Scientist: The target is a bacterial cupin domain protein. Its site combines strands and loops, with hydrophobic side chains among charged ones.

The target sequence is MKHLITAALLAALPALAHAGTQQIDLDALPGKTVHDTATLKPLALTEDGKPLSVLLEVPANAVVPAHATKSGLRMLTVVDGTLYWGDGDKIDAGAETVYPQGSILMVRPGEMHWLAAREGALRLQLVVMPDDAPTPGVAKQLN

The starting 84-residue minibinder is DDEDYFSPGFIARFTFEELLAIMKPSLTEEEQEIMRRAAENLEYLFEQMEANAGDPNMRSQLRILANYLARRNGETYEELMALR

The predicted pose of the binder on its target:
């Protein structure tokens, strides 16, 4: 009995062998519906549970209606798909800018915008940051 | 509220099991069990927060759990910690 317990404890020890870099399985992440159509999945949280980075998944042909964020700059990366983006409070497909996979946008708080997945499903990563966090090269492009 | 993805209150929309799934990549199985027990027993939560104060990862994860529990009950983190 004593030897079996000891052996079982030792055999359980090293489940911590991470082999370095790990790919995150994005499909396995828990998410919540936002804007009635998109799924938002937290990627990173601050110590007090505030989301720091999120994944936003928009189904093919879905439109996320016009909205604005409350605080903080959001760096938005098009991870997969093609982003149709509009500035303003009224959706106008003719006024949309098309951002391909790999594009990076900076989204200011308080500015109304909408987005759509008009060429298949869309996957975006967003990171929130303070107004003074962008490097000088990025900040100069934001005016 | 649905539009404020980066608010402190957004994470409280997740169930505990969903929150744990968010945290799992940084936790061992033993640490996950600590989180489950702490979610059910505030005295145990406070004991684990003190016991793990020197472990940056577990300190952060236990603080996230405490904030989550407070927000789920309509309380602030400070109000929850005042129960210690």
């Amino acid at each position: 009995m004593k030897h079996l317990i000891t052996a079982a404890l030792l055999a359980a020890l090293p489940a911590l062998a991470h082999a370095g870099t790990q790919q995150i399985d994005l499909d396995a992440l828990p998410g919540k519906t936002v804007h009635d159509t998109a799924t938002l999945k937290p990627l990173a949280l601050t110590e007090d549970g505030k989301p720091l980075s999120v994944l936003l998944e928009v189904p093919a042909n879905a439109v996320v209606p016009a909205h604005a964020t409350k605080s903080g700059l959001r760096m938005l990366t098009v991870v997969d798909g093609t982003l149709y983006w509009g500035d303003g409070d009224k959706i106008d497909a003719g006024a949309e800018t098309v951002y391909p996979q790999g594009s990076i946008l900076m989204v200011r708080p308080g500015e109304m915008h909408w987005l759509a997945a008009r060429e298949g499903a869309l996957r975006l990563q967003l990171v929130v940051m303070p107004d003074d966090a962008p490097t000088p090269g990025v900040a100069k492009q934001l005016n | 509220d649905d539009e404020d993805y980066f608010s402190p209150g957004f994470i409280a929309r997740f169930t505990f099991e969903e929150l744990l799934a968010i945290m799992k990549p940084s936790l061992t199985e033993e640490e996950q069990e600590i989180m489950r027990r702490a979610a059910e027993n505030l005295e145990y939560l406070f004991e684990q927060m003190e016991a793990n104060a020197g472990d940056p990862n577990m300190r952060s994860q236990l603080r996230i759990l405490a904030n989550y529990l407070a927000r789920r009950n309509g309380e602030t983190y400070e109000e929850l910690m005042a129960l210690r």

Colleague: Every structure here is modeled, and every verdict on binding is a prediction from that modeled interface, not a measurement.

Scientist: The first trial makes binder substitutions S7A and L19G. Loop residue S7 grazes target K50 and P51, and L19 in helix 2 grazes target L45. What happens?

Colleague: It ranks far worse than the start, with no reliable placement on the target. Glycine may destabilize helix 2, or serine may help initiate helix 1. The start remains the parent, the best design so far.

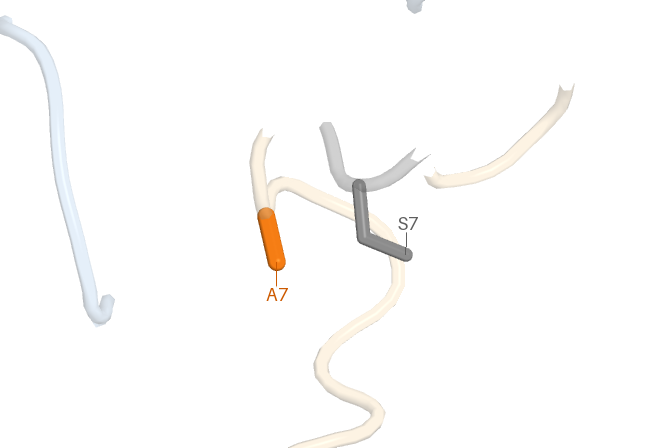
Binder S7A, old side chain gray and new orange, with no target residues (blue elsewhere) near enough to draw. Each close-up shows one of several predicted models, with close polar atoms joined by dashes; some don't hold up in repeat predictions, and the text doesn't count them.

Scientist: What about F10V with I22V? F10 in helix 1 touches target V34 and L40, while I22 in helix 2 meets target P30 and P42.

Colleague: Predicted affinity falls sharply, and the pose is uncertain. Valine is probably too small for one or both hydrophobic patches.

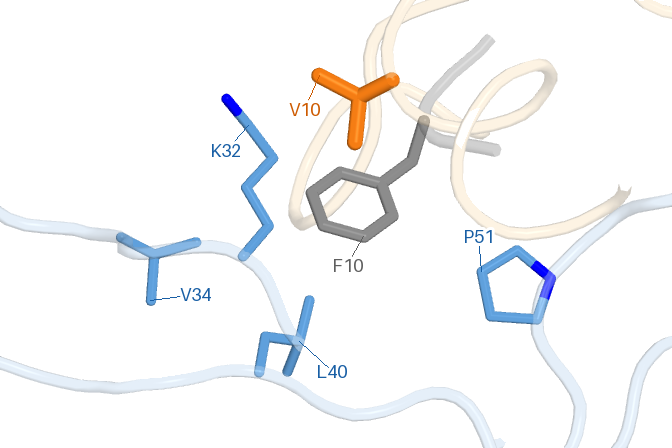
Binder F10V beside target K32, V34, L40 and P51.

Scientist: And I22L, at that same proline patch, with I64F? I64 in helix 5 lies against target L45 and G49.

Colleague: The pair ranks worse, without a dependable pose. Both residues stay hydrophobic, so shape likely matters at one position at least.

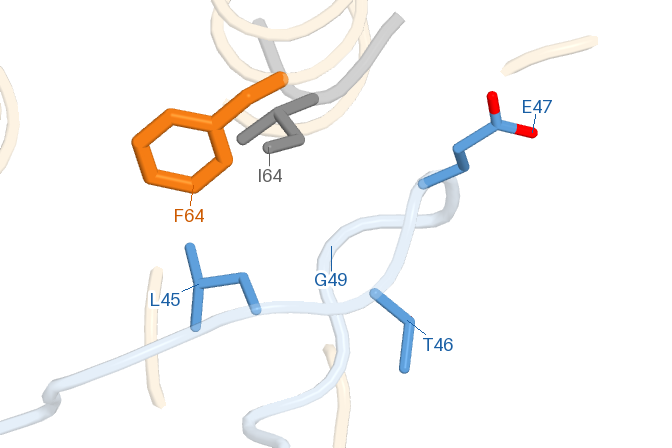
Binder I64F beside target L45, T46, E47 and G49.

Scientist: N57E and R71H change helix 5 residues that lack steady target contacts. How do they fare?

Colleague: Predicted affinity is essentially unchanged, and the parent stays. Neither new residue engages the target steadily, which may explain the tolerance.

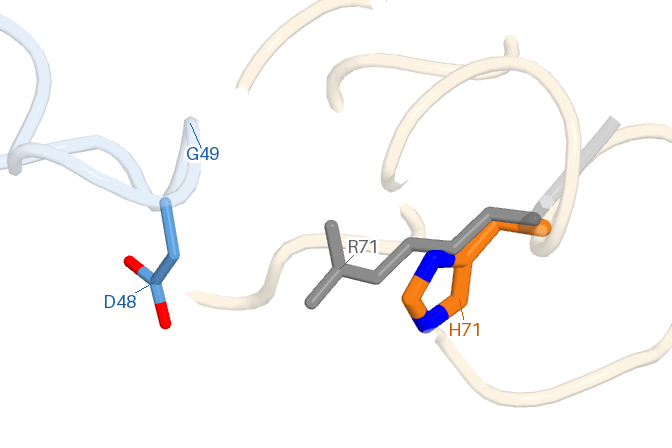
Binder R71H with target D48 and G49.

Scientist: Next come P8A and A21Q. P8 in helix 1 brushes target K50, and A21 in helix 2 touches target P30.

Colleague: This ranks better, and both carry forward. A8 skims target G49 and K50, and Q21 still meets P30. Binder F10, I11 and I22 gain contacts with target K32, P51 and L45 respectively, so the binder may sit more snugly, though neither substitution can be credited alone.

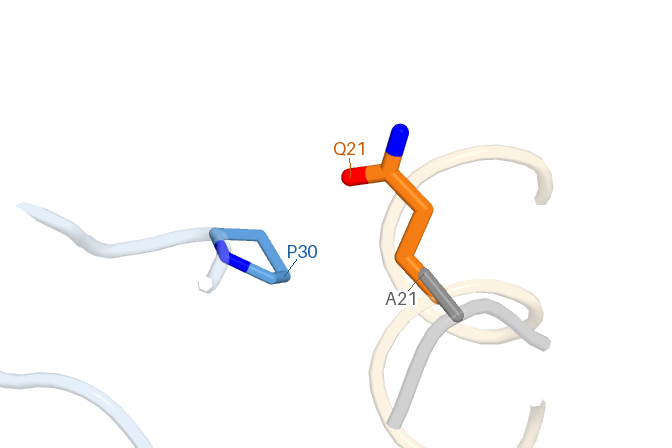
Binder A21Q beside target P30.

Scientist: What of A8R with N67Y? A8 has only those light contacts, while N67 in helix 5 hydrogen-bonds to the backbone of target D48.

Colleague: Predicted affinity rises, making this the parent. R8 forms a salt bridge with target D48, hydrogen-bonds to its backbone, and touches G49 and K50. Y67 rests against D48 without the old hydrogen bond. Charge pairing plausibly helps, but the substitutions arrive together.

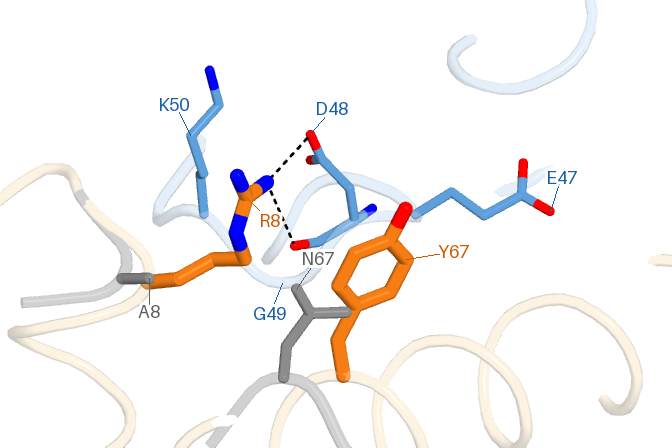
Binder A8R and N67Y around target E47, D48, G49 and K50.

Scientist: Then Y5P alone? In the parent, this loop tyrosine touches target V34.

Colleague: It is expected to be a stronger binder and becomes the parent. P5 meets target L40, and binder F10 regains contact with target V34. Proline may stiffen the loop while leaving room for F10.

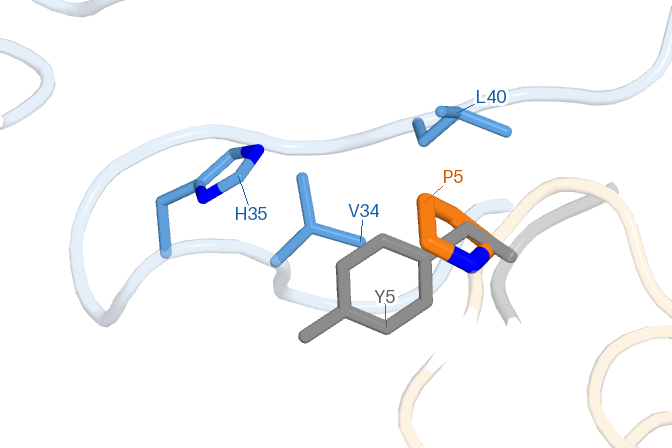
Binder Y5P beside target V34, H35 and L40.

Scientist: How about D1N with R8E? D1, at the chain's tip, grazes target K70, and R8 holds target D48.

Colleague: That ranks far worse, with no trustworthy pose. Glutamate would put a negative charge beside target D48, so repulsion is a likely cause, although D1N may contribute.

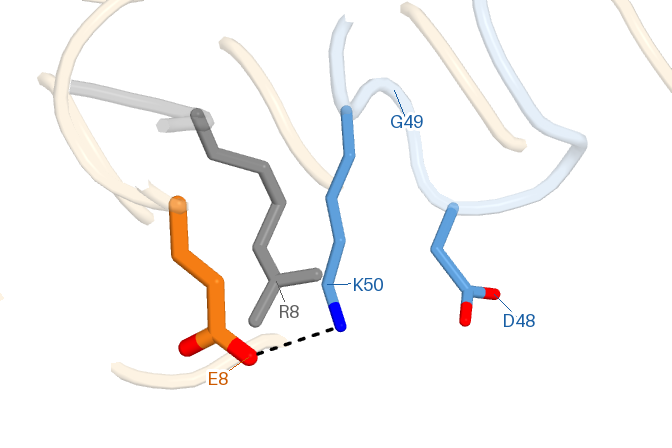
Binder R8E beside target D48, G49 and K50.

Scientist: Now R13L and L27S. R13 in helix 1 lies against target K32, and loop residue L27 has no steady target partner.

Colleague: Predicted affinity drops steeply. L13 scarcely reaches K32, S27 stays off the target, and binder F10 loses target V34. Arginine's reach may matter, or L27 may support the binder's own fold.

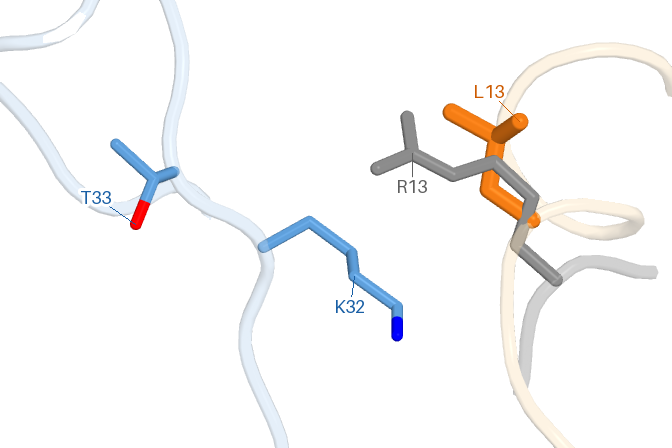
Binder R13L beside target K32 and T33.

Scientist: What about R8Q with T28W? R8 has its salt bridge to target D48, while loop residue T28 makes no lasting contact.

Colleague: It ranks about level, so the parent stays. Q8 loses the salt bridge but keeps the backbone hydrogen bond. W28 reaches target H18 and A19, and binder R63 gains a salt bridge with target E47. Either the hydrogen bond suffices at position 8, or the new contacts offset a loss.

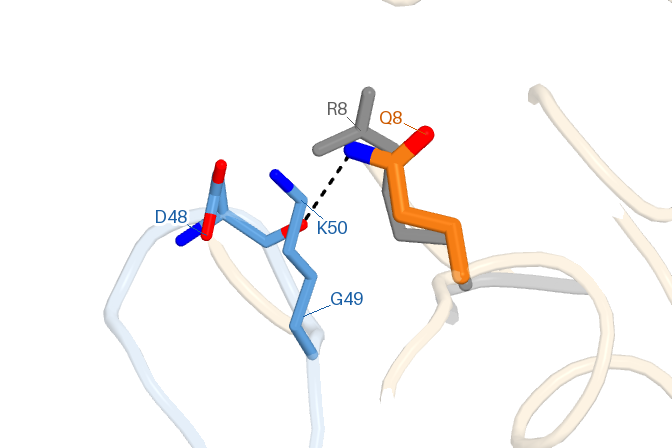
Binder R8Q beside target D48, G49 and K50.

Scientist: And E29P with Y67N? E29 in helix 3 brushes target A17, and Y67 leans on target D48.

Colleague: A much weaker binder is expected. P29 has no steady target contact, while N67 recovers its hydrogen bond to D48's backbone. Proline might distort helix 3, or the lost aromatic surface might matter.

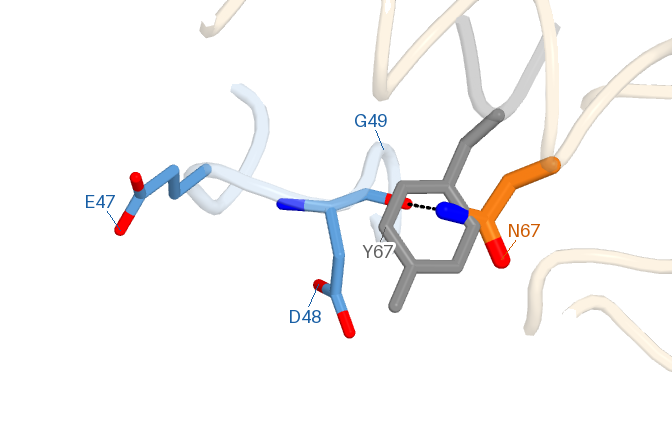
Binder Y67N beside target E47, D48 and G49.

Scientist: Next are F6Y and E18D. Loop residue F6 sits against target V54, R74 and V128. E18 in helix 2 touches target P30 and forms a salt bridge with K32.

Colleague: This ranks far worse. Y6 keeps the same partners, while D18 keeps P30 but loses the salt bridge. Aspartate is probably too short, and tyrosine's hydroxyl may be costly to bury near valines.

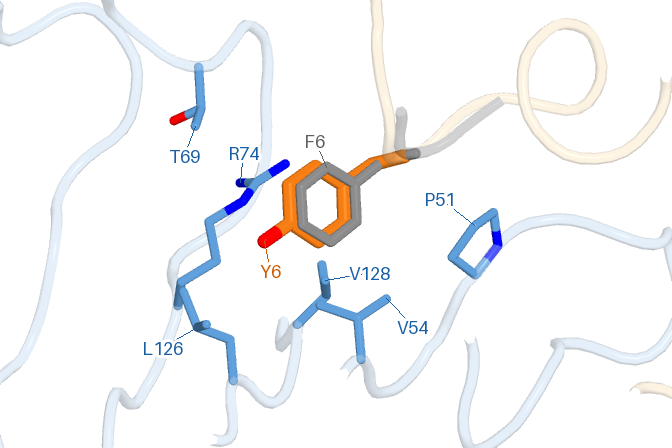
Binder F6Y among target P51, V54, R74, L126 and V128.

Scientist: Suppose F6Y comes with F14Y instead? Loop residue F14 contacts target P30, G31, K32 and P42.

Colleague: Predicted affinity falls a long way, and the pose is unresolved. Added hydroxyls may suit these patches poorly. F6Y is common to both losses, but neither trial isolates it.

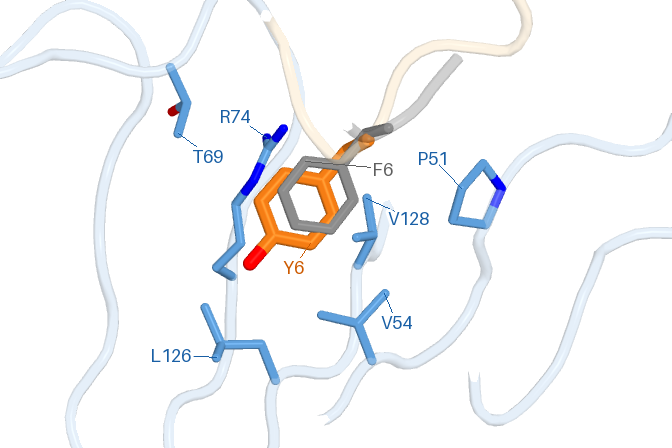
Binder F6Y with target P51, V54, T69, R74, L126 and V128.

Scientist: What does I11F do alone? I11 in helix 1 nestles against target P42, L45 and P51.

Colleague: It ranks far worse, with no convincing placement. This substitution is responsible by itself, probably because the ring is too bulky for the space isoleucine fills.

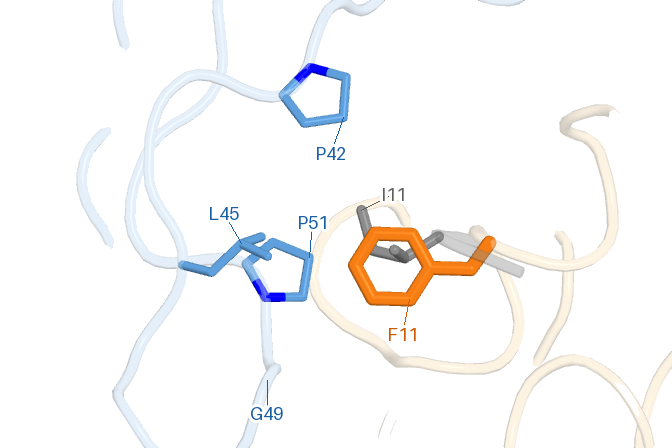
Binder I11F beside target P42, L45, G49 and P51.

Scientist: How about E29P with R71H? E29 only grazes target A17, and R71 has no steady target partner.

Colleague: Predicted affinity falls heavily. Neither new residue holds the target. R71H was tolerated alongside N57E, whereas both E29P designs fare badly and lose the contact between binder F10 and target V34. That points to proline, perhaps through an altered backbone.

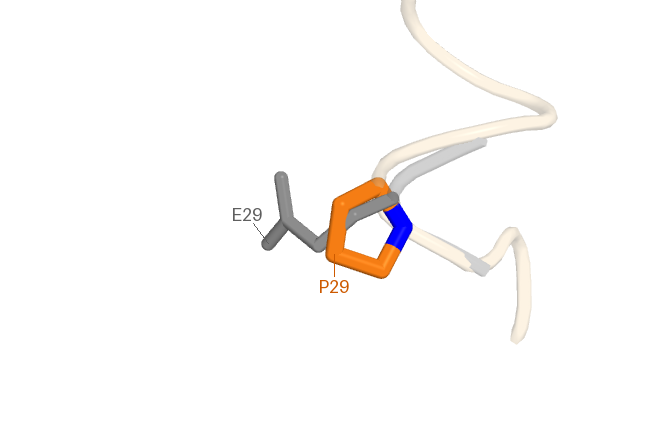
Binder E29P, with the old binder laid onto the new pose and no target residue near enough to draw.

Scientist: And P25V with R63H? P25 in helix 2 touches target I24, and R63 in helix 5 touches target E47.

Colleague: It ranks worse. V25 hardly reaches I24, and binder I64 loses target T46, although H63 keeps E47 and adds a hydrogen bond to it. Lost packing may outweigh that bond.

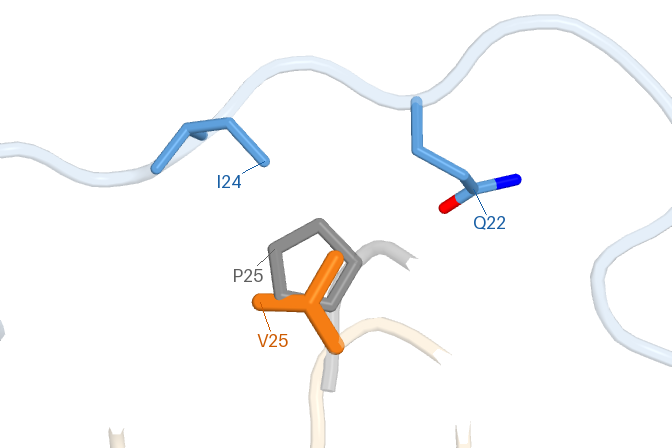
Binder P25V beside target Q22 and I24.

Scientist: Which design is best overall?

Colleague: The one carrying Y5P, P8R, A21Q and N67Y, which ranks far better than the start and has a confidently predicted interface.

Its sequence is DDEDPFSRGFIARFTFEELLQIMKPSLTEEEQEIMRRAAENLEYLFEQMEANAGDPNMRSQLRILAYYLARRNGETYEELMALR

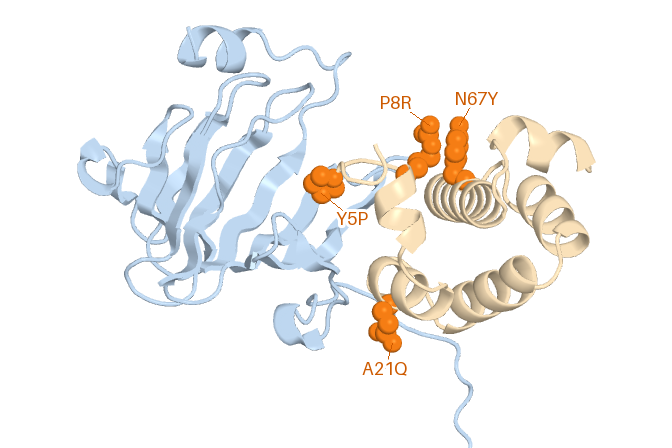
The final complex, target pale blue and binder pale orange, with side chains changed from the start as orange spheres.

Scientist: So what does this target want from a binder?

Colleague: The predictions favor a closely fitted hydrophobic face: binder F6 against target V54 and V128, F10 against V34 and L40, F14 and I22 against P30 and P42, and I11 and I64 against L45. Proline suits binder position 5, and perhaps 25.

Around that face, they favor a glutamate at binder position 18 reaching target K32, and a long hydrogen-bond donor at 8 for the backbone of target D48. Binder R13 and Q21 rest against target K32 and P30 respectively, while binder R59, S60, R63 and Y67 line the target's acidic E47 and D48.

They disfavor an aromatic ring at binder position 11. Less certainly, because the substitutions come in pairs, they argue against negative charge at 8, proline at 29, glycine at 19, hydroxyls at 6 and 14, and shorter side chains at 10, 13, 18 and 22.